Researcher: This site on a bacterial thioesterase domain-containing protein mixes charged and hydrophobic side chains across strands and loops. How does a nanobody cover the greasy parts without burying charges unpaired?

The target is: MEKYIFELKMKVRDYECDLQGIVNNANYQHYIEHTRHEFLSSVGVSFAQLHQQGIDPVVARLNMAFKTPLTSGNEFISRLALRKEGIKYVFVQDIYRLPDLKPVIKSTVETVCVVNGRLSDSALFNEIFAPYLNQ

The starting nanobody is: EVQLVESGGGVVQPGGSLRLSCAASGFGFKHYLMSWVRQAPGKGPEWVSWISLNGIIIFYADSVKGRFTISRDNSKNTLYLQMNSLRPEDTALYYCATDVDDDGEFISSSQGTLVTVSS

Computed backbone of the complex, before any changes:
Amino acid sequence: MEKYIFELKMKVRDYECDLQGIVNNANYQHYIEHTRHEFLSSVGVSFAQLHQQGIDPVVARLNMAFKTPLTSGNEFISRLALRKEGIKYVFVQDIYRLPDLKPVIKSTVETVCVVNGRLSDSALFNEIFAPYLNQ
Amino acid sequence: EVQLVESGGGVVQPGGSLRLSCAASGFGFKHYLMSWVRQAPGKGPEWVSWISLNGIIIFYADSVKGRFTISRDNSKNTLYLQMNSLRPEDTALYYCATDVDDDGEFISSSQGTLVTVSS
Repeated sequence: MEKYIFELKMKVRDYECDLQGIVNNANYQHYIEHTRHEFLSSVGVSFAQLHQQGIDPVVARLNMAFKTPLTSGNEFISRLALRKEGIKYVFVQDIYRLPDLKPVIKSTVETVCVVNGRLSDSALFNEIFAPYLNQ
Repeated sequence: EVQLVESGGGVVQPGGSLRLSCAASGFGFKHYLMSWVRQAPGKGPEWVSWISLNGIIIFYADSVKGRFTISRDNSKNTLYLQMNSLRPEDTALYYCATDVDDDGEFISSSQGTLVTVSS
């Protein structure tokens, strides 16, 4: 059972759908990226400030399973959990259709920090994210 | 062990009000969507309402919109259902449930409290 720590309500926009009327698979990456940015903003993370300190979070791997497709006008909940695996921060990001909570996608996003041009374990990120791990 | 204990059921006249409570323990309540489900005699379960982990997303069945209000207090691990303007068709066993798994099934649910609306 995943311990979600952040959620975001979103709505499909017409231009996100293909000619068959379903959301193009690439746009699910946009939904979960937006959700990560909103989460980071909610916990006080500024990418500009991190970059000025030489800290750059980078996606190293994305895994996504597609369950039920979304169509134009659908509303959905984008849910986020966070794990730490060695030097990686793994965002567990799942999308459910509203209001019936049908699973839409199940995903993991493995991120690493690049600190002054090198892969590193960021003490700052460890401190910021500690309250959201293993809760 | 996961426990959900509901209270607040009873007999009430049409037009009356009741407030149901669901006390949760044995899990991280604040991390999960919570639901109220009812089952009228001889009928299948109906998803009455659910509320997301921080209360920012709420659902109501059309049959209860405007009359029922779901809420949660994460500091007290408690889920609530305020039921106003009750009707005889609201008579049912009401139970609370946690989040859904990957198959759409409730991970845990309570045994239920009976609400009877009759004159």

Modeller: Everything said here about binding, structures and outcomes alike, is computed rather than measured. Numbering runs sequentially along each chain and follows no antibody scheme.

Researcher: What does isoleucine 107 to glutamine do, in the binder's CDR3 loop?

Modeller: It is predicted to be neutral. Either side chain rests against the target's Met1, so this contact seems to tolerate a polar tip. The starting design remains the running best.

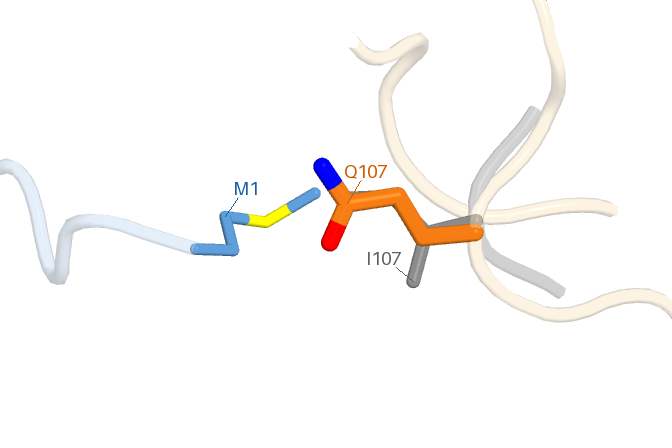
Isoleucine 107 to glutamine, with the old side chain gray, the new one orange and target Met1 blue. Here and below, any dashes link polar atoms that lie close in one sampled model; some don't hold up in repeat predictions, and the text doesn't count them.

Researcher: And serine 52 to histidine, in CDR2?

Modeller: That is predicted to be strongly deleterious, so serine stays. Ser52 hydrogen-bonds to the target's Glu7, whereas the histidine variant has no reliable placement on the target. The ring may simply lack room.

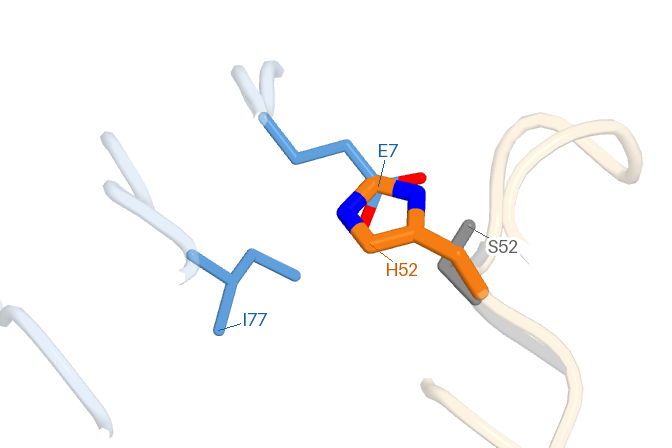
Serine 52 to histidine, overlaid on the earlier pose, with target Glu7 and Ile77.

Researcher: Next door, what about leucine 53 to isoleucine?

Modeller: This replacement is predicted to be beneficial and enters the running best. Isoleucine keeps leucine's packing against target Tyr4 and Glu7 and its backbone hydrogen bond to Glu7, and adds target Ile5, although binder Ile56 loses touch with Glu7. Branching nearer the backbone may fit this strand better.

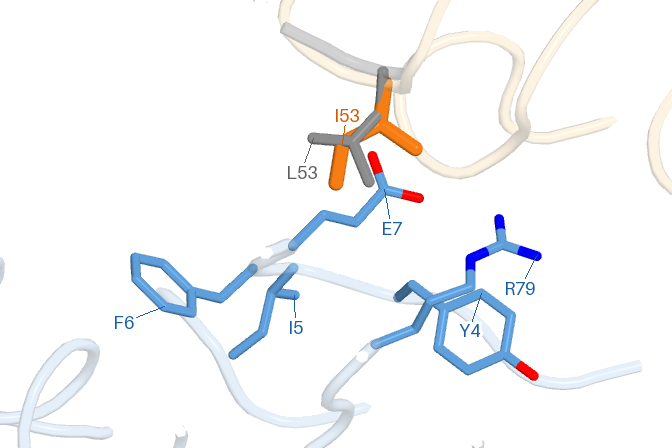
Leucine 53 to isoleucine, with target Tyr4, Ile5, Phe6 and Glu7.

Researcher: How does tyrosine 32 to histidine fare, in CDR1?

Modeller: It is predicted to be helpful and is carried forward. Both rings lie against the target's Met1, so the contacts do not explain the smaller ring's advantage.

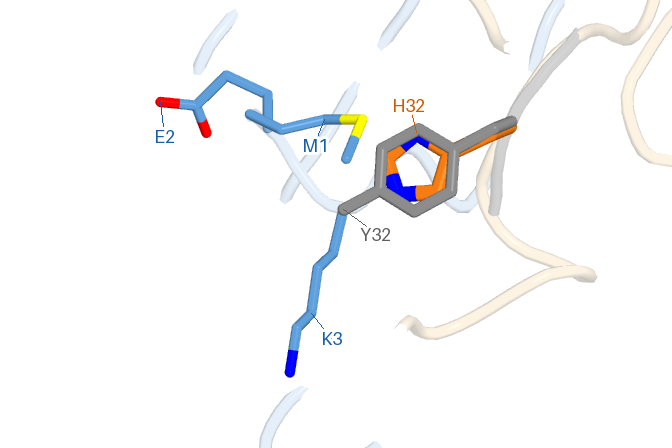
Tyrosine 32 to histidine, with target Met1, Glu2 and Lys3.

Researcher: What about leucine 33 to asparagine, in the same loop?

Modeller: The step is predicted to be very harmful and is dropped. Leucine meets the target's Leu101, but with asparagine no dependable complex emerges. An amide of similar size is probably too polar for this hydrophobic contact.

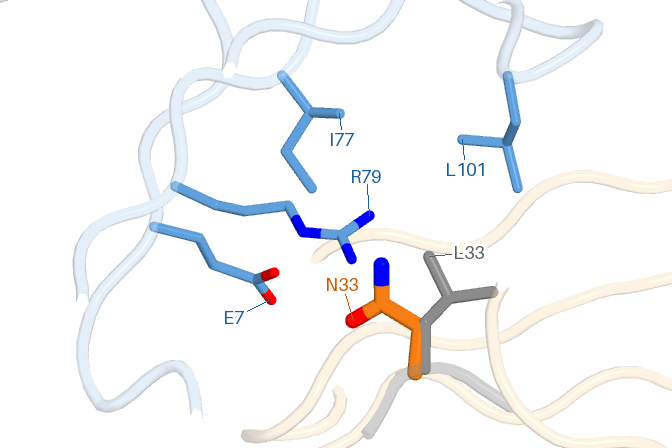
Leucine 33 to asparagine, with target Glu7, Ile77, Arg79 and Leu101.

Researcher: And leucine 33 to isoleucine?

Modeller: That one is predicted to be beneficial, and it joins the running best. Ile33 retains target Leu101 and also reaches target Arg79. Together with asparagine, this suggests that the position needs a hydrocarbon side chain, whose shape then tunes the fit.

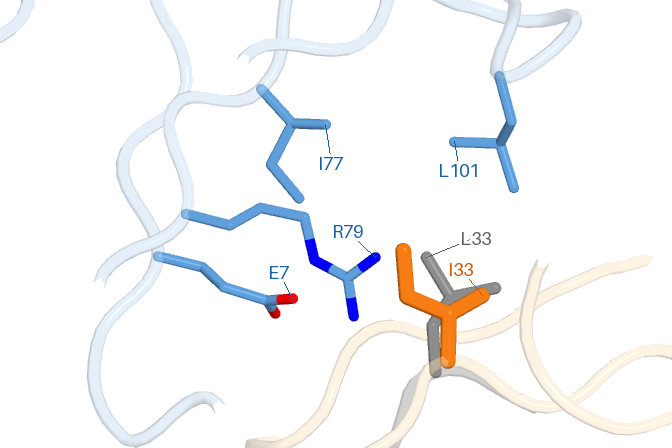
Leucine 33 to isoleucine, with target Glu7, Ile77, Arg79 and Leu101.

Researcher: Just past CDR2, what comes of phenylalanine 59 to tyrosine?

Modeller: It is predicted to be harmless, though without gain, so phenylalanine stays. Each ring sits against the target's Pro99, and the added hydroxyl appears to find no partner.

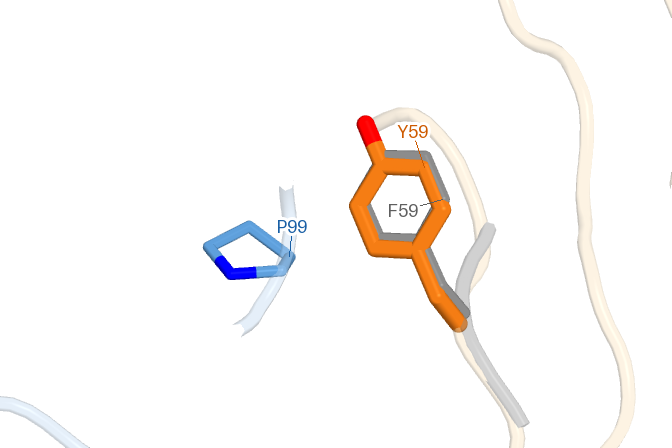
Phenylalanine 59 to tyrosine, with target Pro99.

Researcher: In CDR3, what does aspartate 99 to tryptophan do?

Modeller: It is predicted to be severely deleterious and is set aside. Aspartate forms a salt bridge with the target's Arg79, while tryptophan leaves the binder's placement uncertain. Lost charge, added bulk or both could be responsible.

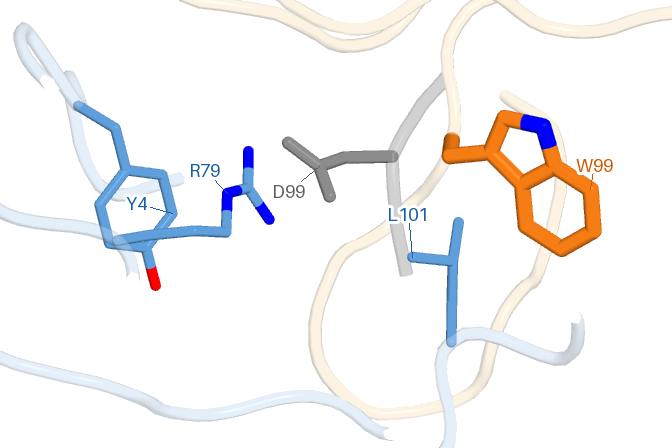
Aspartate 99 to tryptophan, with target Tyr4, Arg79 and Leu101.

Researcher: Back in CDR2, how about isoleucine 53 to histidine?

Modeller: This is predicted to be harmful, so isoleucine is kept. In the running best, Ile53 now lies along target Ile5, Phe6 and Glu7. Histidine gives up Ile5 and hydrogen-bonds to Glu7 in place of the earlier backbone bond. Binder Ser52 and Ile57 gain contacts with Glu7, but these apparently cannot make up for isoleucine's fit.

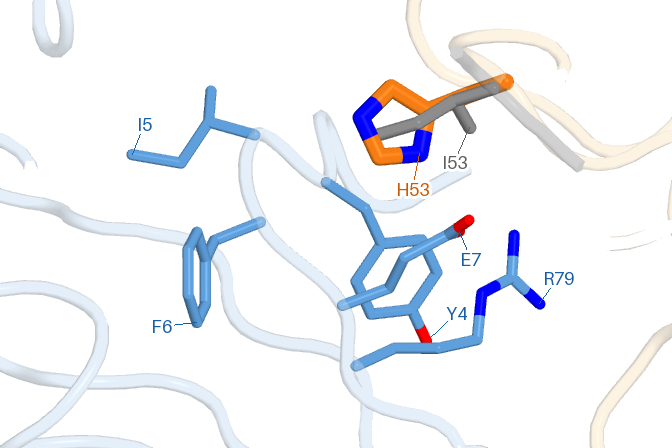
Isoleucine 53 to histidine, with target Tyr4, Ile5, Phe6 and Glu7.

Researcher: What happens with aspartate 99 to asparagine?

Modeller: The replacement is predicted to be highly deleterious, and the running best stands. Asparagine is nearly aspartate's size but cannot form the salt bridge to target Arg79, and no trustworthy arrangement is found. That points to the negative charge itself.

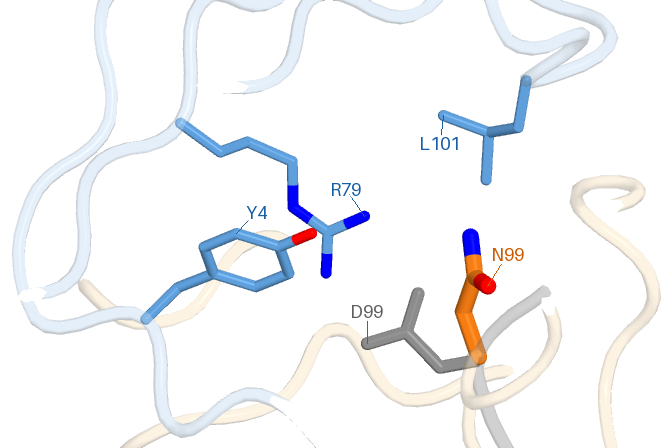
Aspartate 99 to asparagine, with target Tyr4, Arg79 and Leu101.

Researcher: And aspartate 99 to glutamate?

Modeller: It is predicted to be harmful, though less so than asparagine or tryptophan, and aspartate stays. Glutamate preserves the bridge to target Arg79 and touches target Met1. Binder Ser52 and Asn54 gain contacts with target Glu7, but binder Phe27 loses Met1, and binder Val100 loses target Tyr96 and Leu101. The longer side chain may keep the charges paired at the cost of surrounding packing.

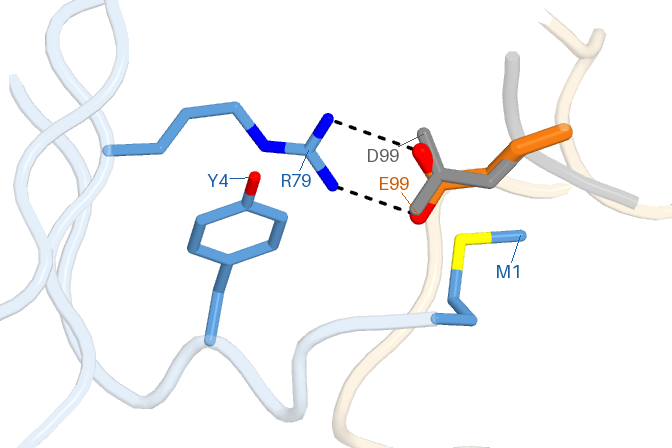
Aspartate 99 to glutamate, with target Met1, Tyr4 and Arg79.

Researcher: What about tryptophan 50 to isoleucine, at the edge of CDR2?

Modeller: That step is predicted to be very harmful and is not kept. Tryptophan spans target Leu98, Pro99 and Leu101 and hydrogen-bonds to the Pro99 backbone. Isoleucine retains only the Pro99 packing, even though binder Ile33 picks up target Ile77 and binder Trp47 picks up Pro99. This target loop seems to suit a broad ring carrying a hydrogen-bond donor.

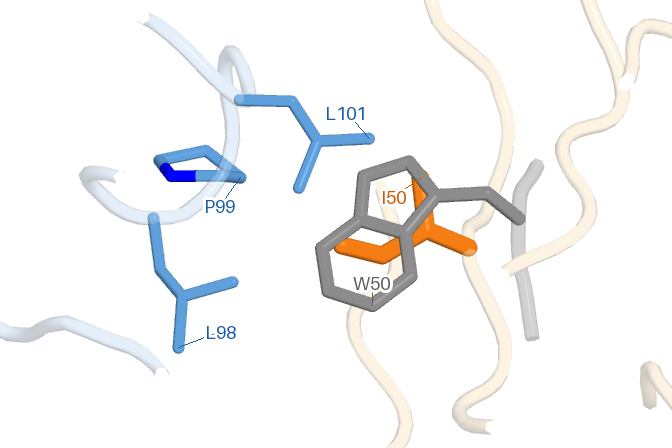
Tryptophan 50 to isoleucine, with target Leu98, Pro99 and Leu101.

Researcher: How does serine 52 to arginine turn out?

Modeller: It is predicted to be strongly deleterious, and serine remains. In the running best, Ser52 only grazes target Glu7 and Ile77. Arginine could in principle pair with Glu7, yet it yields no convincing complex. As with histidine, crowding is a likely cause.

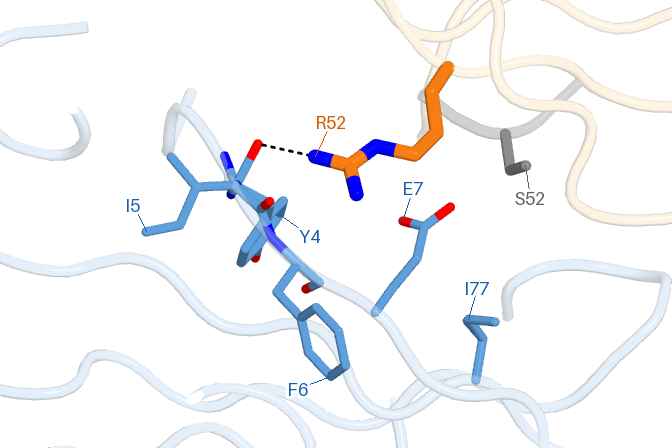
Serine 52 to arginine, with target Phe6, Glu7 and Ile77.

Researcher: What of valine 100 to lysine, in CDR3?

Modeller: This is predicted to be severely harmful, so valine is retained. Valine nestles against target Tyr96 and Leu101, whereas lysine meets target Met1 instead. Binder Ile107 loses Met1, while binder Ser52 and Asn54 gain contacts with target Glu7. A long, charged side chain probably suits valine's hydrophobic patch poorly.

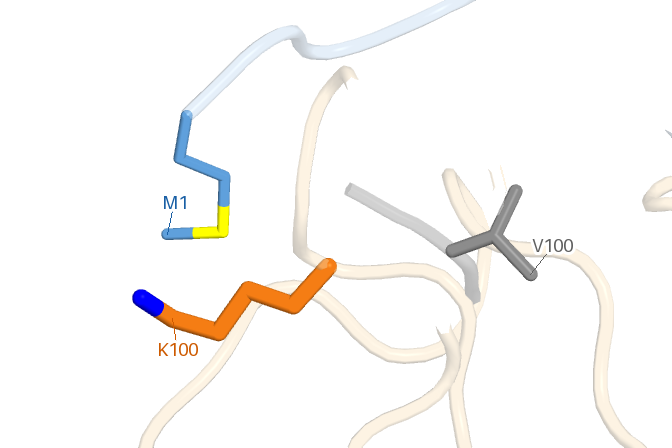
Valine 100 to lysine, with the old binder overlaid on the new pose and target Met1 shown.

Researcher: And histidine 31 to valine, in CDR1?

Modeller: It is predicted to be highly deleterious and is left out. Histidine touches target Lys3 and Gln135 and hydrogen-bonds to the backbone of target Tyr4, while valine keeps only Lys3. Binder Phe27 also loses target Met1. Binder Asp99 gains Met1 and binder Ser52 bonds to target Glu7, but these seem poor substitutes for the polar ring's reach and hydrogen bond.

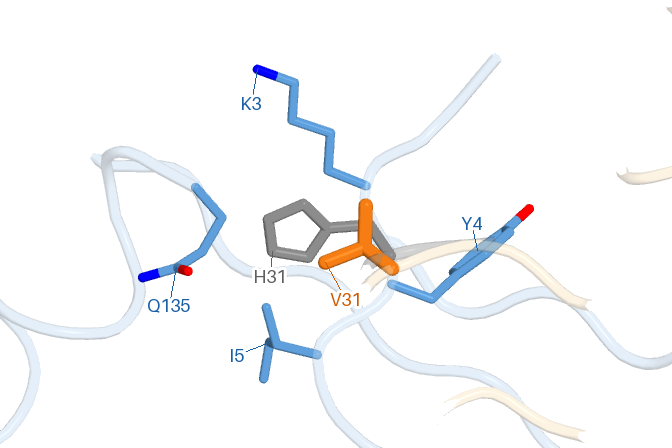
Histidine 31 to valine, with target Lys3, Tyr4, Ile5 and Gln135.

Researcher: Which design ranks best overall?

Modeller: The one combining tyrosine 32 to histidine, leucine 33 to isoleucine and leucine 53 to isoleucine. Together they are predicted to be strongly beneficial relative to the start, and the interface is modelled with confidence.

Its sequence is: EVQLVESGGGVVQPGGSLRLSCAASGFGFKHHIMSWVRQAPGKGPEWVSWISINGIIIFYADSVKGRFTISRDNSKNTLYLQMNSLRPEDTALYYCATDVDDDGEFISSSQGTLVTVSS

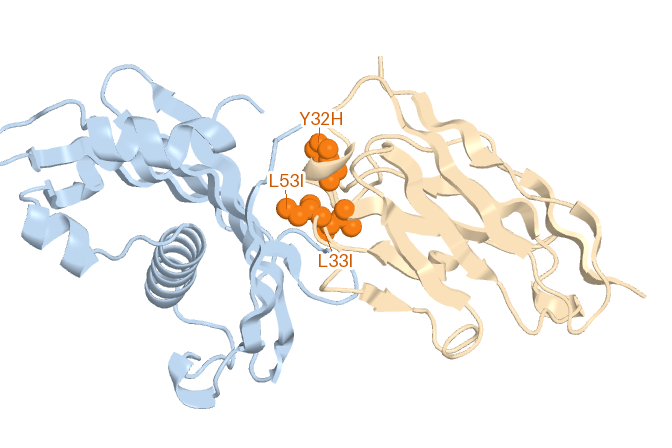
The whole final complex, with the target pale blue, the binder pale orange and the side chains that differ from the start as orange spheres.

Researcher: So what does this target want from a binder?

Modeller: The predictions favor a short acid, Asp99, opposite target Arg79, and rings that both pack and hydrogen-bond to the target backbone, Trp50 and His31. They favor branched hydrophobic side chains, with Ile33 and Val100 around target Leu101 and Ile53 along the strand from target Ile5 to Glu7. Histidine is preferred to tyrosine at binder position 32, while 59 and 107 tolerate the replacements tried. Binder Trp47, Ile57 and Asp102, which pairs with target Lys106, also make contacts, but their importance is untested.

The predictions argue against bulk at binder position 52, polar replacements at 33, 53 or 100, aliphatic ones at 31 or 50, and neutralizing or lengthening the acid at 99.